User: The target is a dinitrogenase iron-molybdenum cofactor biosynthesis domain-containing protein from Christensenella.

Target sequence: MKIAVASEEKNVSGHFGHCSNFNIFTTEGKSITSSENVVSPGHDHNLIEFLADRGVNVIISGGMGAGAREKFDAKGIEIVTGAQGVAKDAAQAFLDGSLVSDDSVCCRHEHAHECHEK

Starting minibinder: SLEVKIDEYGDLYAYNEKNKILFVAYFDRGYWVVQAFDDNNRLVKPAQYKKTEEEAKRLLEEWIREYEQ

Predicted structure:
Amino acid sequence: MKIAVASEEKNVSGHFGHCSNFNIFTTEGKSITSSENVVSPGHDHNLIEFLADRGVNVIISGGMGAGAREKFDAKGIEIVTGAQGVAKDAAQAFLDGSLVSDDSVCCRHEHAHECHEK
Amino acid sequence: SLEVKIDEYGDLYAYNEKNKILFVAYFDRGYWVVQAFDDNNRLVKPAQYKKTEEEAKRLLEEWIREYEQ
Repeated sequence: MKIAVASEEKNVSGHFGHCSNFNIFTTEGKSITSSENVVSPGHDHNLIEFLADRGVNVIISGGMGAGAREKFDAKGIEIVTGAQGVAKDAAQAFLDGSLVSDDSVCCRHEHAHECHEK
Repeated sequence: SLEVKIDEYGDLYAYNEKNKILFVAYFDRGYWVVQAFDDNNRLVKPAQYKKTEEEAKRLLEEWIREYEQ
């Protein structure tokens, strides 16, 4: 499996489309077996196709807008948002099941709602 | 003043070259999330949430002007 993390250097980017690079982790089971750092072609390119062509199965970022979400969904790439910190740690937390995608903008400062499982 | 643009994903953005601040707003599951990042990937303002694109754009424009003063 391949997990891409939208990044600034080694850290999770707060935003998908304008990140500087992707850290792409090859995984077997719950183990990261290799990694590569790929410079983003930029927000004016088809980043979804760029990652799909590399065999990415999962995209992790801090946040992602509806336009990008629709395109990843159409490719069958799993989306994880609400991540922060070191990119490798986020990928490992996803593998371990301790990082799950936020399920809404609830728990946001201005319009917090009760956030719980469905 | 720096102009807010729309990228191919529908996200609003602008980049202040002098201060190295990326301004972004994106629509996420019912809200426009409005953010500004420094070149260390840290928020320079608490994230804000707006119901409409116009409100999000106005807030980005306000933040842009703040960094031009």

All structures and binding effects here are computed predictions, not experimental measurements.

The binder's strand residue Asp28 forms a salt bridge with target Arg69 and rests against Val105. Does Asp28Leu hurt or help binding?

Expert: It is predicted to hurt. Leucine still touches target Arg69 but cannot pair with its positive charge, which probably explains the loss. The starting design remains the incumbent.

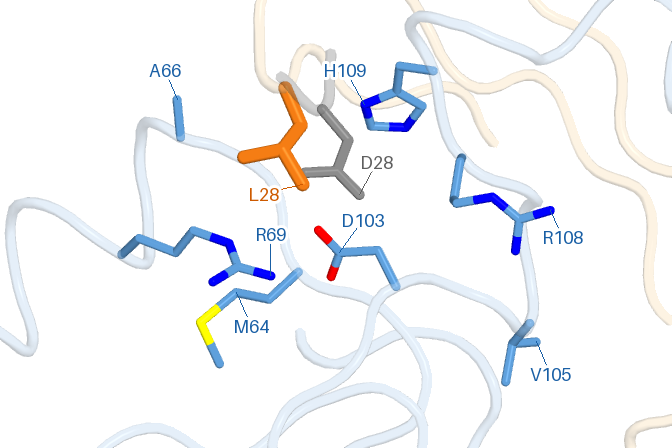
Asp28Leu, with the old side chain gray, the new one orange, and target residues including Arg69 and Val105 blue. Each close-up shows one of several predicted models, with close polar atoms joined by dashes; the text counts only contacts that most of the models share.

User: Would replacing the same salt-bridging aspartate through Asp28Tyr raise or lower binding?

Expert: Lower it, the prediction says. Tyrosine lies against target Arg69, Asp103 and Val105, but the broader contact apparently cannot replace the charge pair.

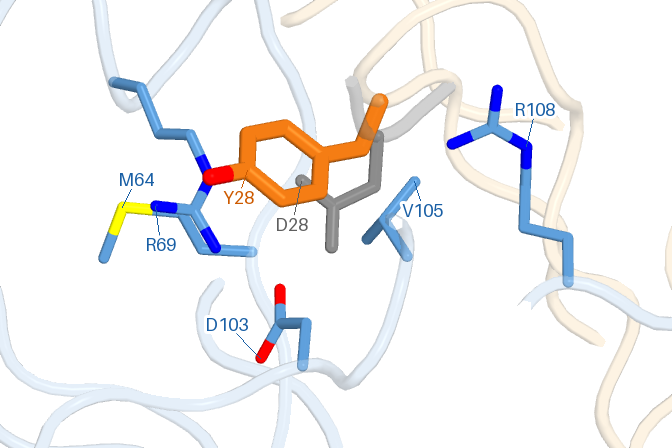
Asp28Tyr near target Arg69, Asp103 and Val105.

User: Binder loop residue Tyr9 hydrogen-bonds to the target backbone at His45 and Leu47 and touches Leu47, Ile48, Ala68 and Lys71. Binder strand residue Phe37 covers target Gly14 and His15. Is Tyr9Phe with Phe37Leu an improvement?

Expert: No, a large predicted step backward. Phe9 adds contact with target Phe16, Gly17 and Gly67 but loses the hydrogen bonds, while Leu37 makes no lasting contact. Either loss could be responsible.

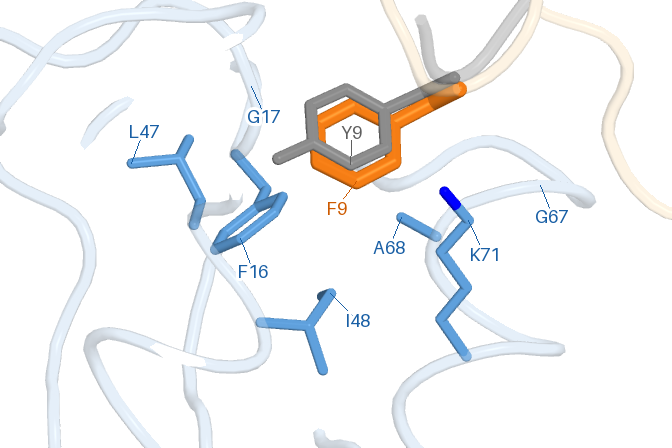
Tyr9Phe near target Phe16, Leu47 and Ile48.

User: Another mutant pairs Tyr9Phe with Tyr31Arg, at a strand position that grazes target His113. Is it affinity-enhancing, affinity-reducing or affinity-neutral?

Expert: Affinity-neutral, as modelled. The binder shifts, Phe9 again meets target Phe16, and Arg31 finds no stable partner. This casts suspicion on Phe37Leu in the previous mutant, without isolating it.

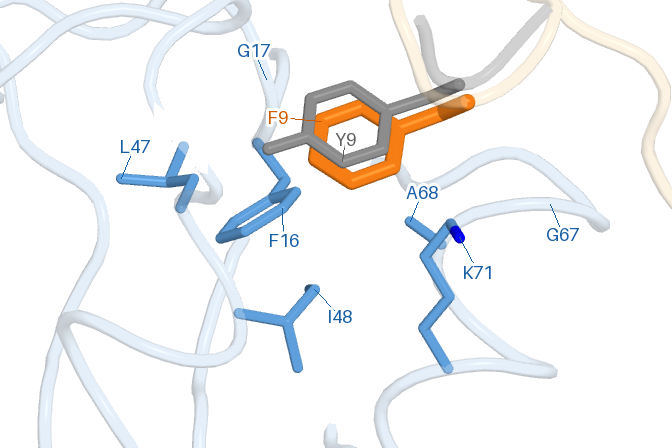
Tyr9Phe beside target Phe16, Ala68 and Lys71.

User: Binder Glu8, in a loop, skims target His43, His45, Asn46 and Lys71, and binder Phe27 pairs backbone to backbone with target Ala66. What affinity change is expected for Glu8Val with Phe27Arg?

Expert: None to speak of is expected. Val8 touches target Asp44, and Arg27 keeps the backbone hydrogen bond, which presumably depends little on the side chain.

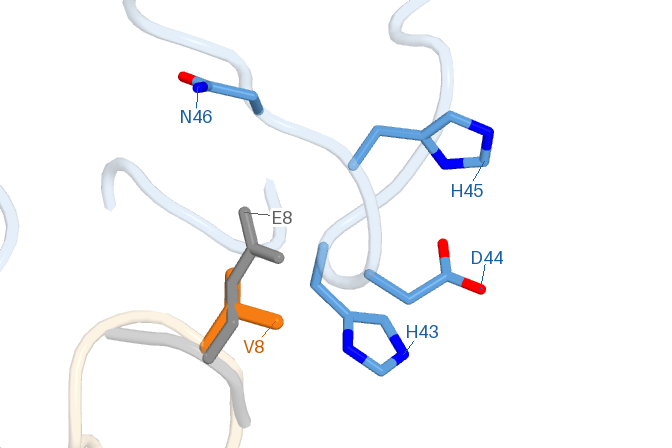
Glu8Val near target His43, Asp44, His45 and Asn46.

User: Binder strand residue Tyr26 lies over target Gly63, Met64 and Gly65. Does Tyr26Ile, with Asp28Val at the salt bridge, weaken or strengthen the association?

Expert: It weakens the predicted association. Ile26 covers the same stretch, while Val28 only brushes target Met64. The missing salt bridge is a likely cause, though Ile26 may contribute.

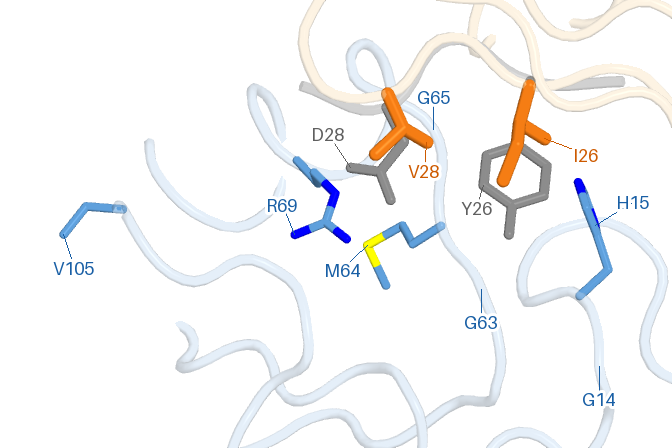
Tyr26Ile and Asp28Val near target Met64 and Arg69.

User: Tyr9Thr shortens the binder side chain that reaches the backbone of target His45 and Leu47. Does it hurt or help?

Expert: It helps predicted binding, and this mutant becomes the incumbent. Thr9 gives up those hydrogen bonds and sits against target Gly67 and Ala68. A small residue may fit this spot more comfortably than an aromatic ring.

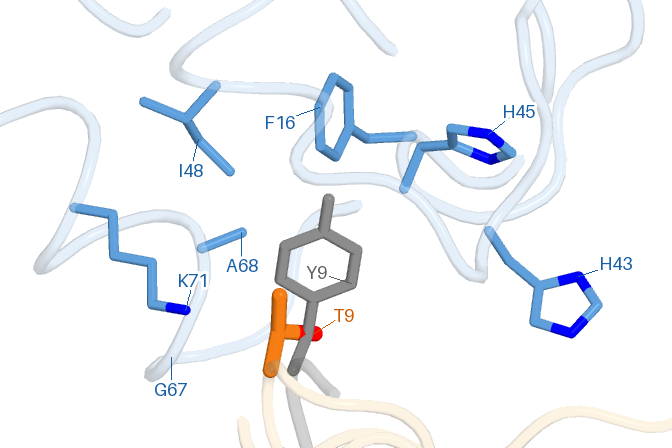
Tyr9Thr near target Gly67, Ala68 and Lys71.

User: With Thr9 against target Gly67 and Ala68, would Thr9Asp raise or lower binding?

Expert: Neither; predicted binding is about unchanged. Asp9 keeps the contact with target Ala68 and forms a salt bridge with Lys71, whose benefit may be offset by stripping water from the charges. The incumbent keeps threonine.

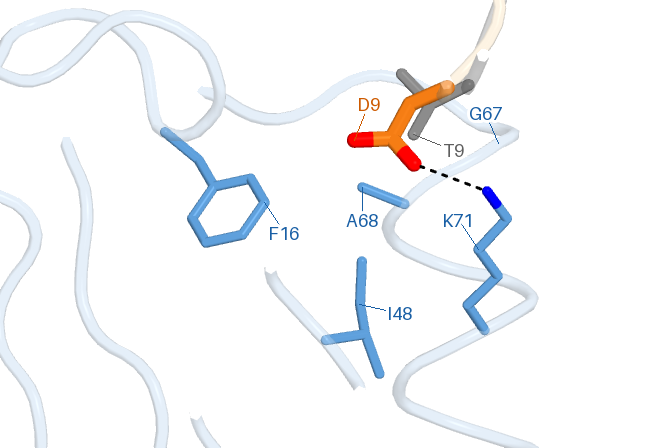
Thr9Asp beside target Ala68 and Lys71.

User: Is Thr9Val, at that same contact, an improvement on the incumbent?

Expert: No, the two are predicted to be roughly equal. Valine has a similar shape and also touches target Gly67 and Ala68, suggesting that threonine's hydroxyl is dispensable.

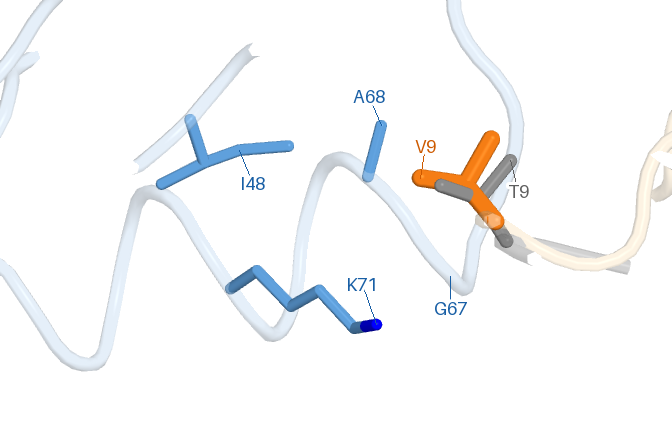
Thr9Val beside target Gly67 and Ala68.

User: Binder Glu8 now hydrogen-bonds to the backbone of target Asn46, while Thr9 still meets target Gly67 and Ala68. How would you categorise Glu8Gln with Thr9Asp?

Expert: Affinity-enhancing in the prediction, so both join the incumbent. Gln8 hydrogen-bonds to the backbone of target Asp44 and His45, and its own backbone bonds to target Lys71, which also pairs with binder Asp9. Since Thr9Asp alone is neutral, glutamine appears to make the difference, perhaps because its amide can donate hydrogen bonds as well as accept them. It may still need Asp9 beside it.

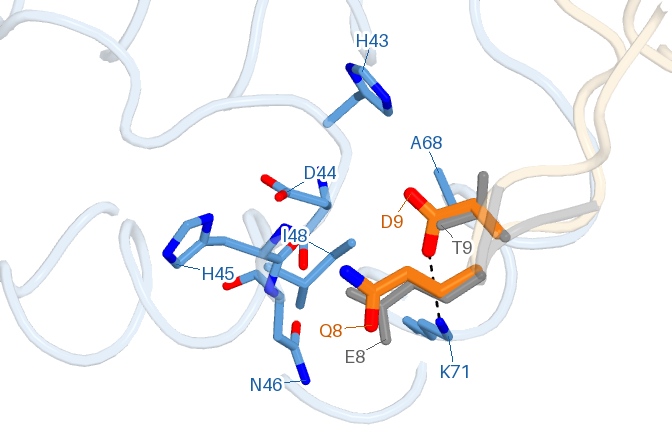
Glu8Gln and Thr9Asp near target Asp44, His45 and Lys71.

User: On the binder's strands, Asp7 hydrogen-bonds to target His18 and Val33 touches target Val105. What affinity change is expected for Asp7Glu with Val33Ala?

Expert: A predicted decrease. Glu7 reaches target His43 as well as His18, but Ala33 loses contact, the binder shifts, and Gln8's hydrogen bonds break. Either the longer acid or the smaller hydrophobic residue could disturb the fit.

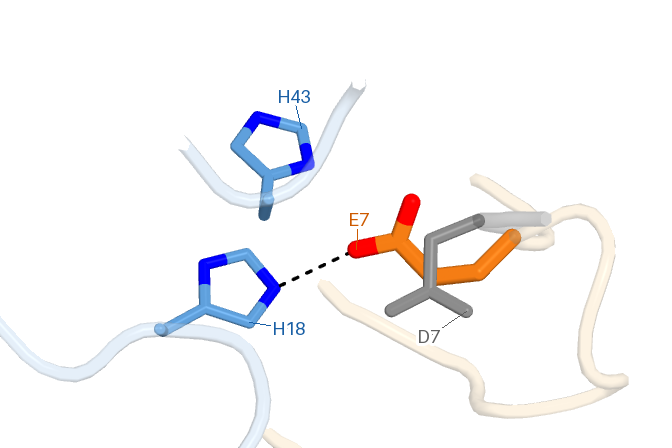
Asp7Glu with target His18 and His43.

User: Binder Asp9 touches target Ala68 and pairs with Lys71, while binder loop residue Asp39 has no regular partner. Does Asp9Phe with Asp39Glu weaken or strengthen the association?

Expert: It weakens it, as computed. Phe9 spreads over a patch including target Phe16, Leu47 and Ile48, and Glu39 stays unengaged. The salt bridge disappears, along with Gln8's bonds to target Asp44 and Lys71, so the ring plausibly disrupts the loop's polar contacts.

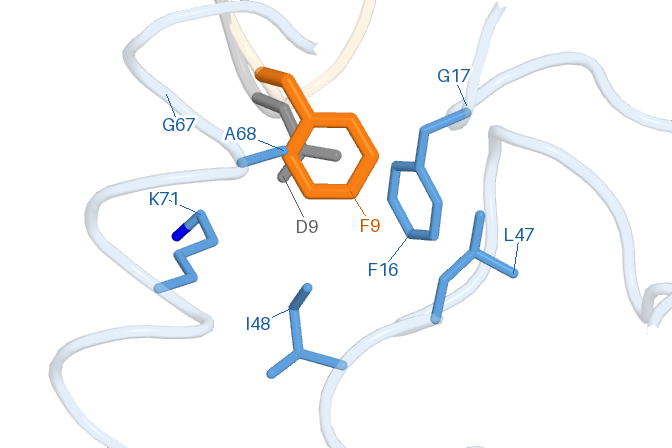
Asp9Phe near target Phe16, Leu47, Ile48 and Lys71.

User: Does Asp39Lys, reversing the charge at that unengaged position, hurt or help?

Expert: Neither, by prediction. Lys39 also makes no sustained contact with the target, so its charge probably matters little.

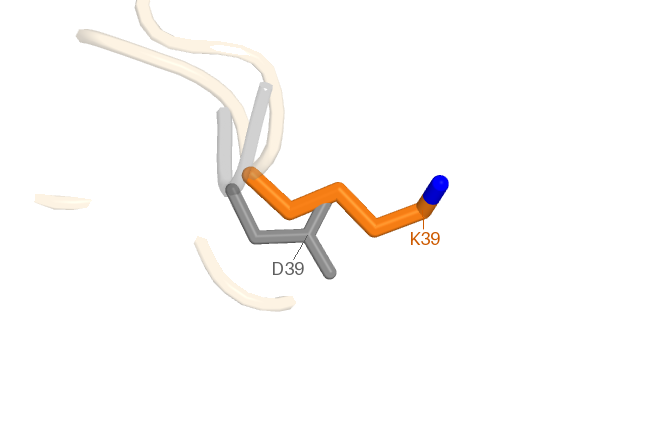
Asp39Lys, with no target residue close enough to draw.

User: Would Asp7Gln with Asp28Phe, replacing the partners of target His18 and Arg69, raise or lower binding?

Expert: It is expected to lower it sharply. The binder cannot be placed reliably, so there are no new contacts to interpret. The result fits the other losses of Asp28, but the share due to Gln7 is unknown.

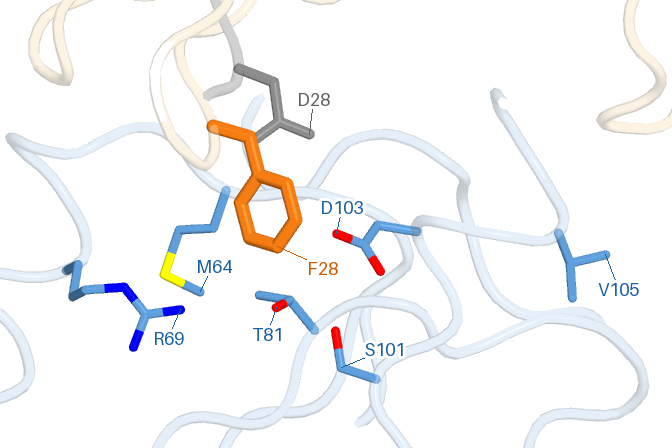
Asp28Phe near target Met64, Arg69 and Val105.

User: Binder loop residue Asn41 touches the target's Glu8 and hydrogen-bonds to its backbone at Val12 and Gly14. Binder strand residue Gln48 has no consistent contact. Is Asn41Ser with Gln48Arg an improvement?

Expert: Yes, a predicted improvement, and both enter the incumbent. Ser41 keeps the bond to target Gly14 and nestles against target Glu8 and Ser13, while Arg48 remains unengaged. Target His15 trades contacts with binder Leu22 and Phe37 for Val24, Tyr26 and a hydrogen bond with Asp11. The smaller serine may let the binder settle better, but neither substitution can be credited alone.

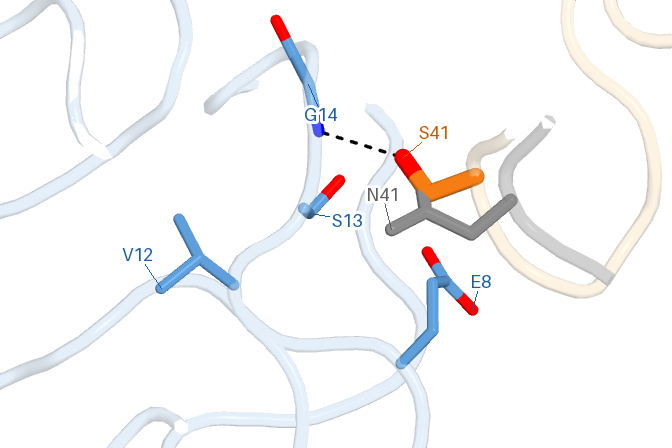
Asn41Ser near target Glu8, Val12, Ser13 and Gly14.

User: Binder Asp39 now just grazes the target's Glu8. How would you categorise Asp39Tyr?

Expert: Affinity-neutral in the prediction, so Asp39 stays. Tyrosine likewise only skims target Glu8, and the position seems too peripheral to matter much.

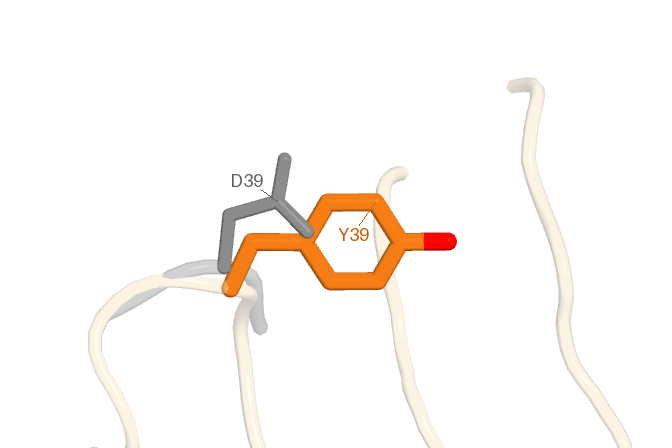
Asp39Tyr, with no target residue near enough to show.

User: Binder strand residue Val24 rests against target His15. What affinity change is expected for Val24Asn?

Expert: A decrease is expected. Asn24 makes only glancing contact with target His15 and His18, and His15 returns from binder Asp11 and Tyr26 to Leu22 and Phe37. Valine's nonpolar surface probably supports the histidine ring better than a polar amide does.

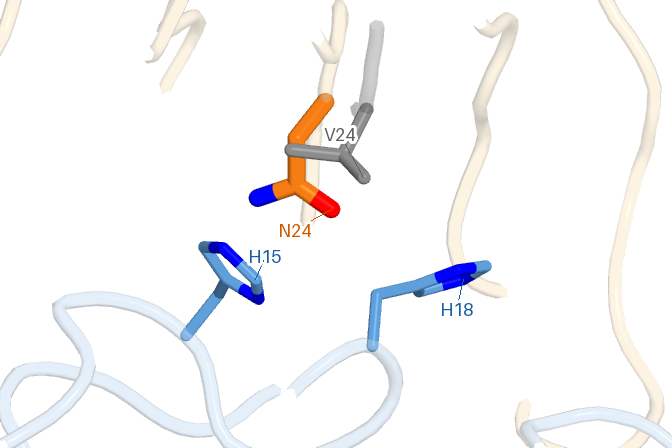
Val24Asn with target His15 and His18.

User: Which design comes out best, and what does this target want from a binder?

Expert: The best carries Glu8Gln, Tyr9Asp, Asn41Ser and Gln48Arg, and is predicted to bind far better than the start.

Its sequence: SLEVKIDQDGDLYAYNEKNKILFVAYFDRGYWVVQAFDDNSRLVKPARYKKTEEEAKRLLEEWIREYEQ

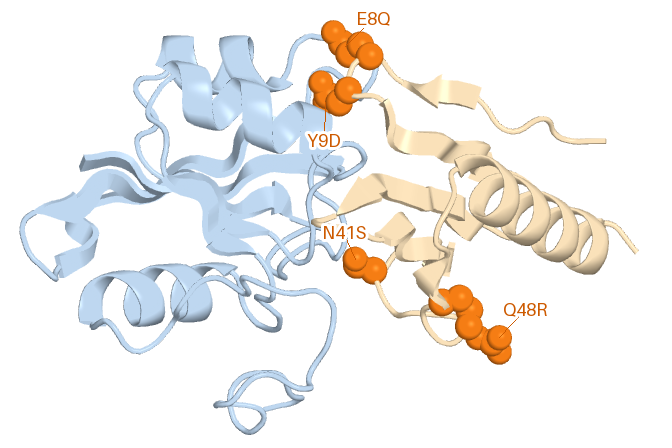
The final complex, with the target pale blue, the binder pale orange and side chains that differ from the start as orange spheres.

The predictions favor a binder strand laid along target Gly63 to Ala66, with Tyr26 against that stretch, a backbone hydrogen bond at position 27, and Asp28 paired with target Arg69. In the binder's loop, they favor Gln8 bonding to the target backbone beside a small residue at position 9, here an aspartate facing target Lys71.

Around target His15 and His18, the favored design offers nonpolar Val24 and hydrogen bonds from Asp7 and Asp11. Binder Phe37 and Ser41 meet target Gly14. Of these, only Val24 is tested alone, and Ser41's gain is shared with Arg48.

The predictions argue against hydrophobic or aromatic replacements for binder Asp28, a bulky ring at position 9 and asparagine at 24, and, less certainly, against shrinking Phe37 or Val33 or altering Asp7. Substitutions at position 39 offer no predicted gain.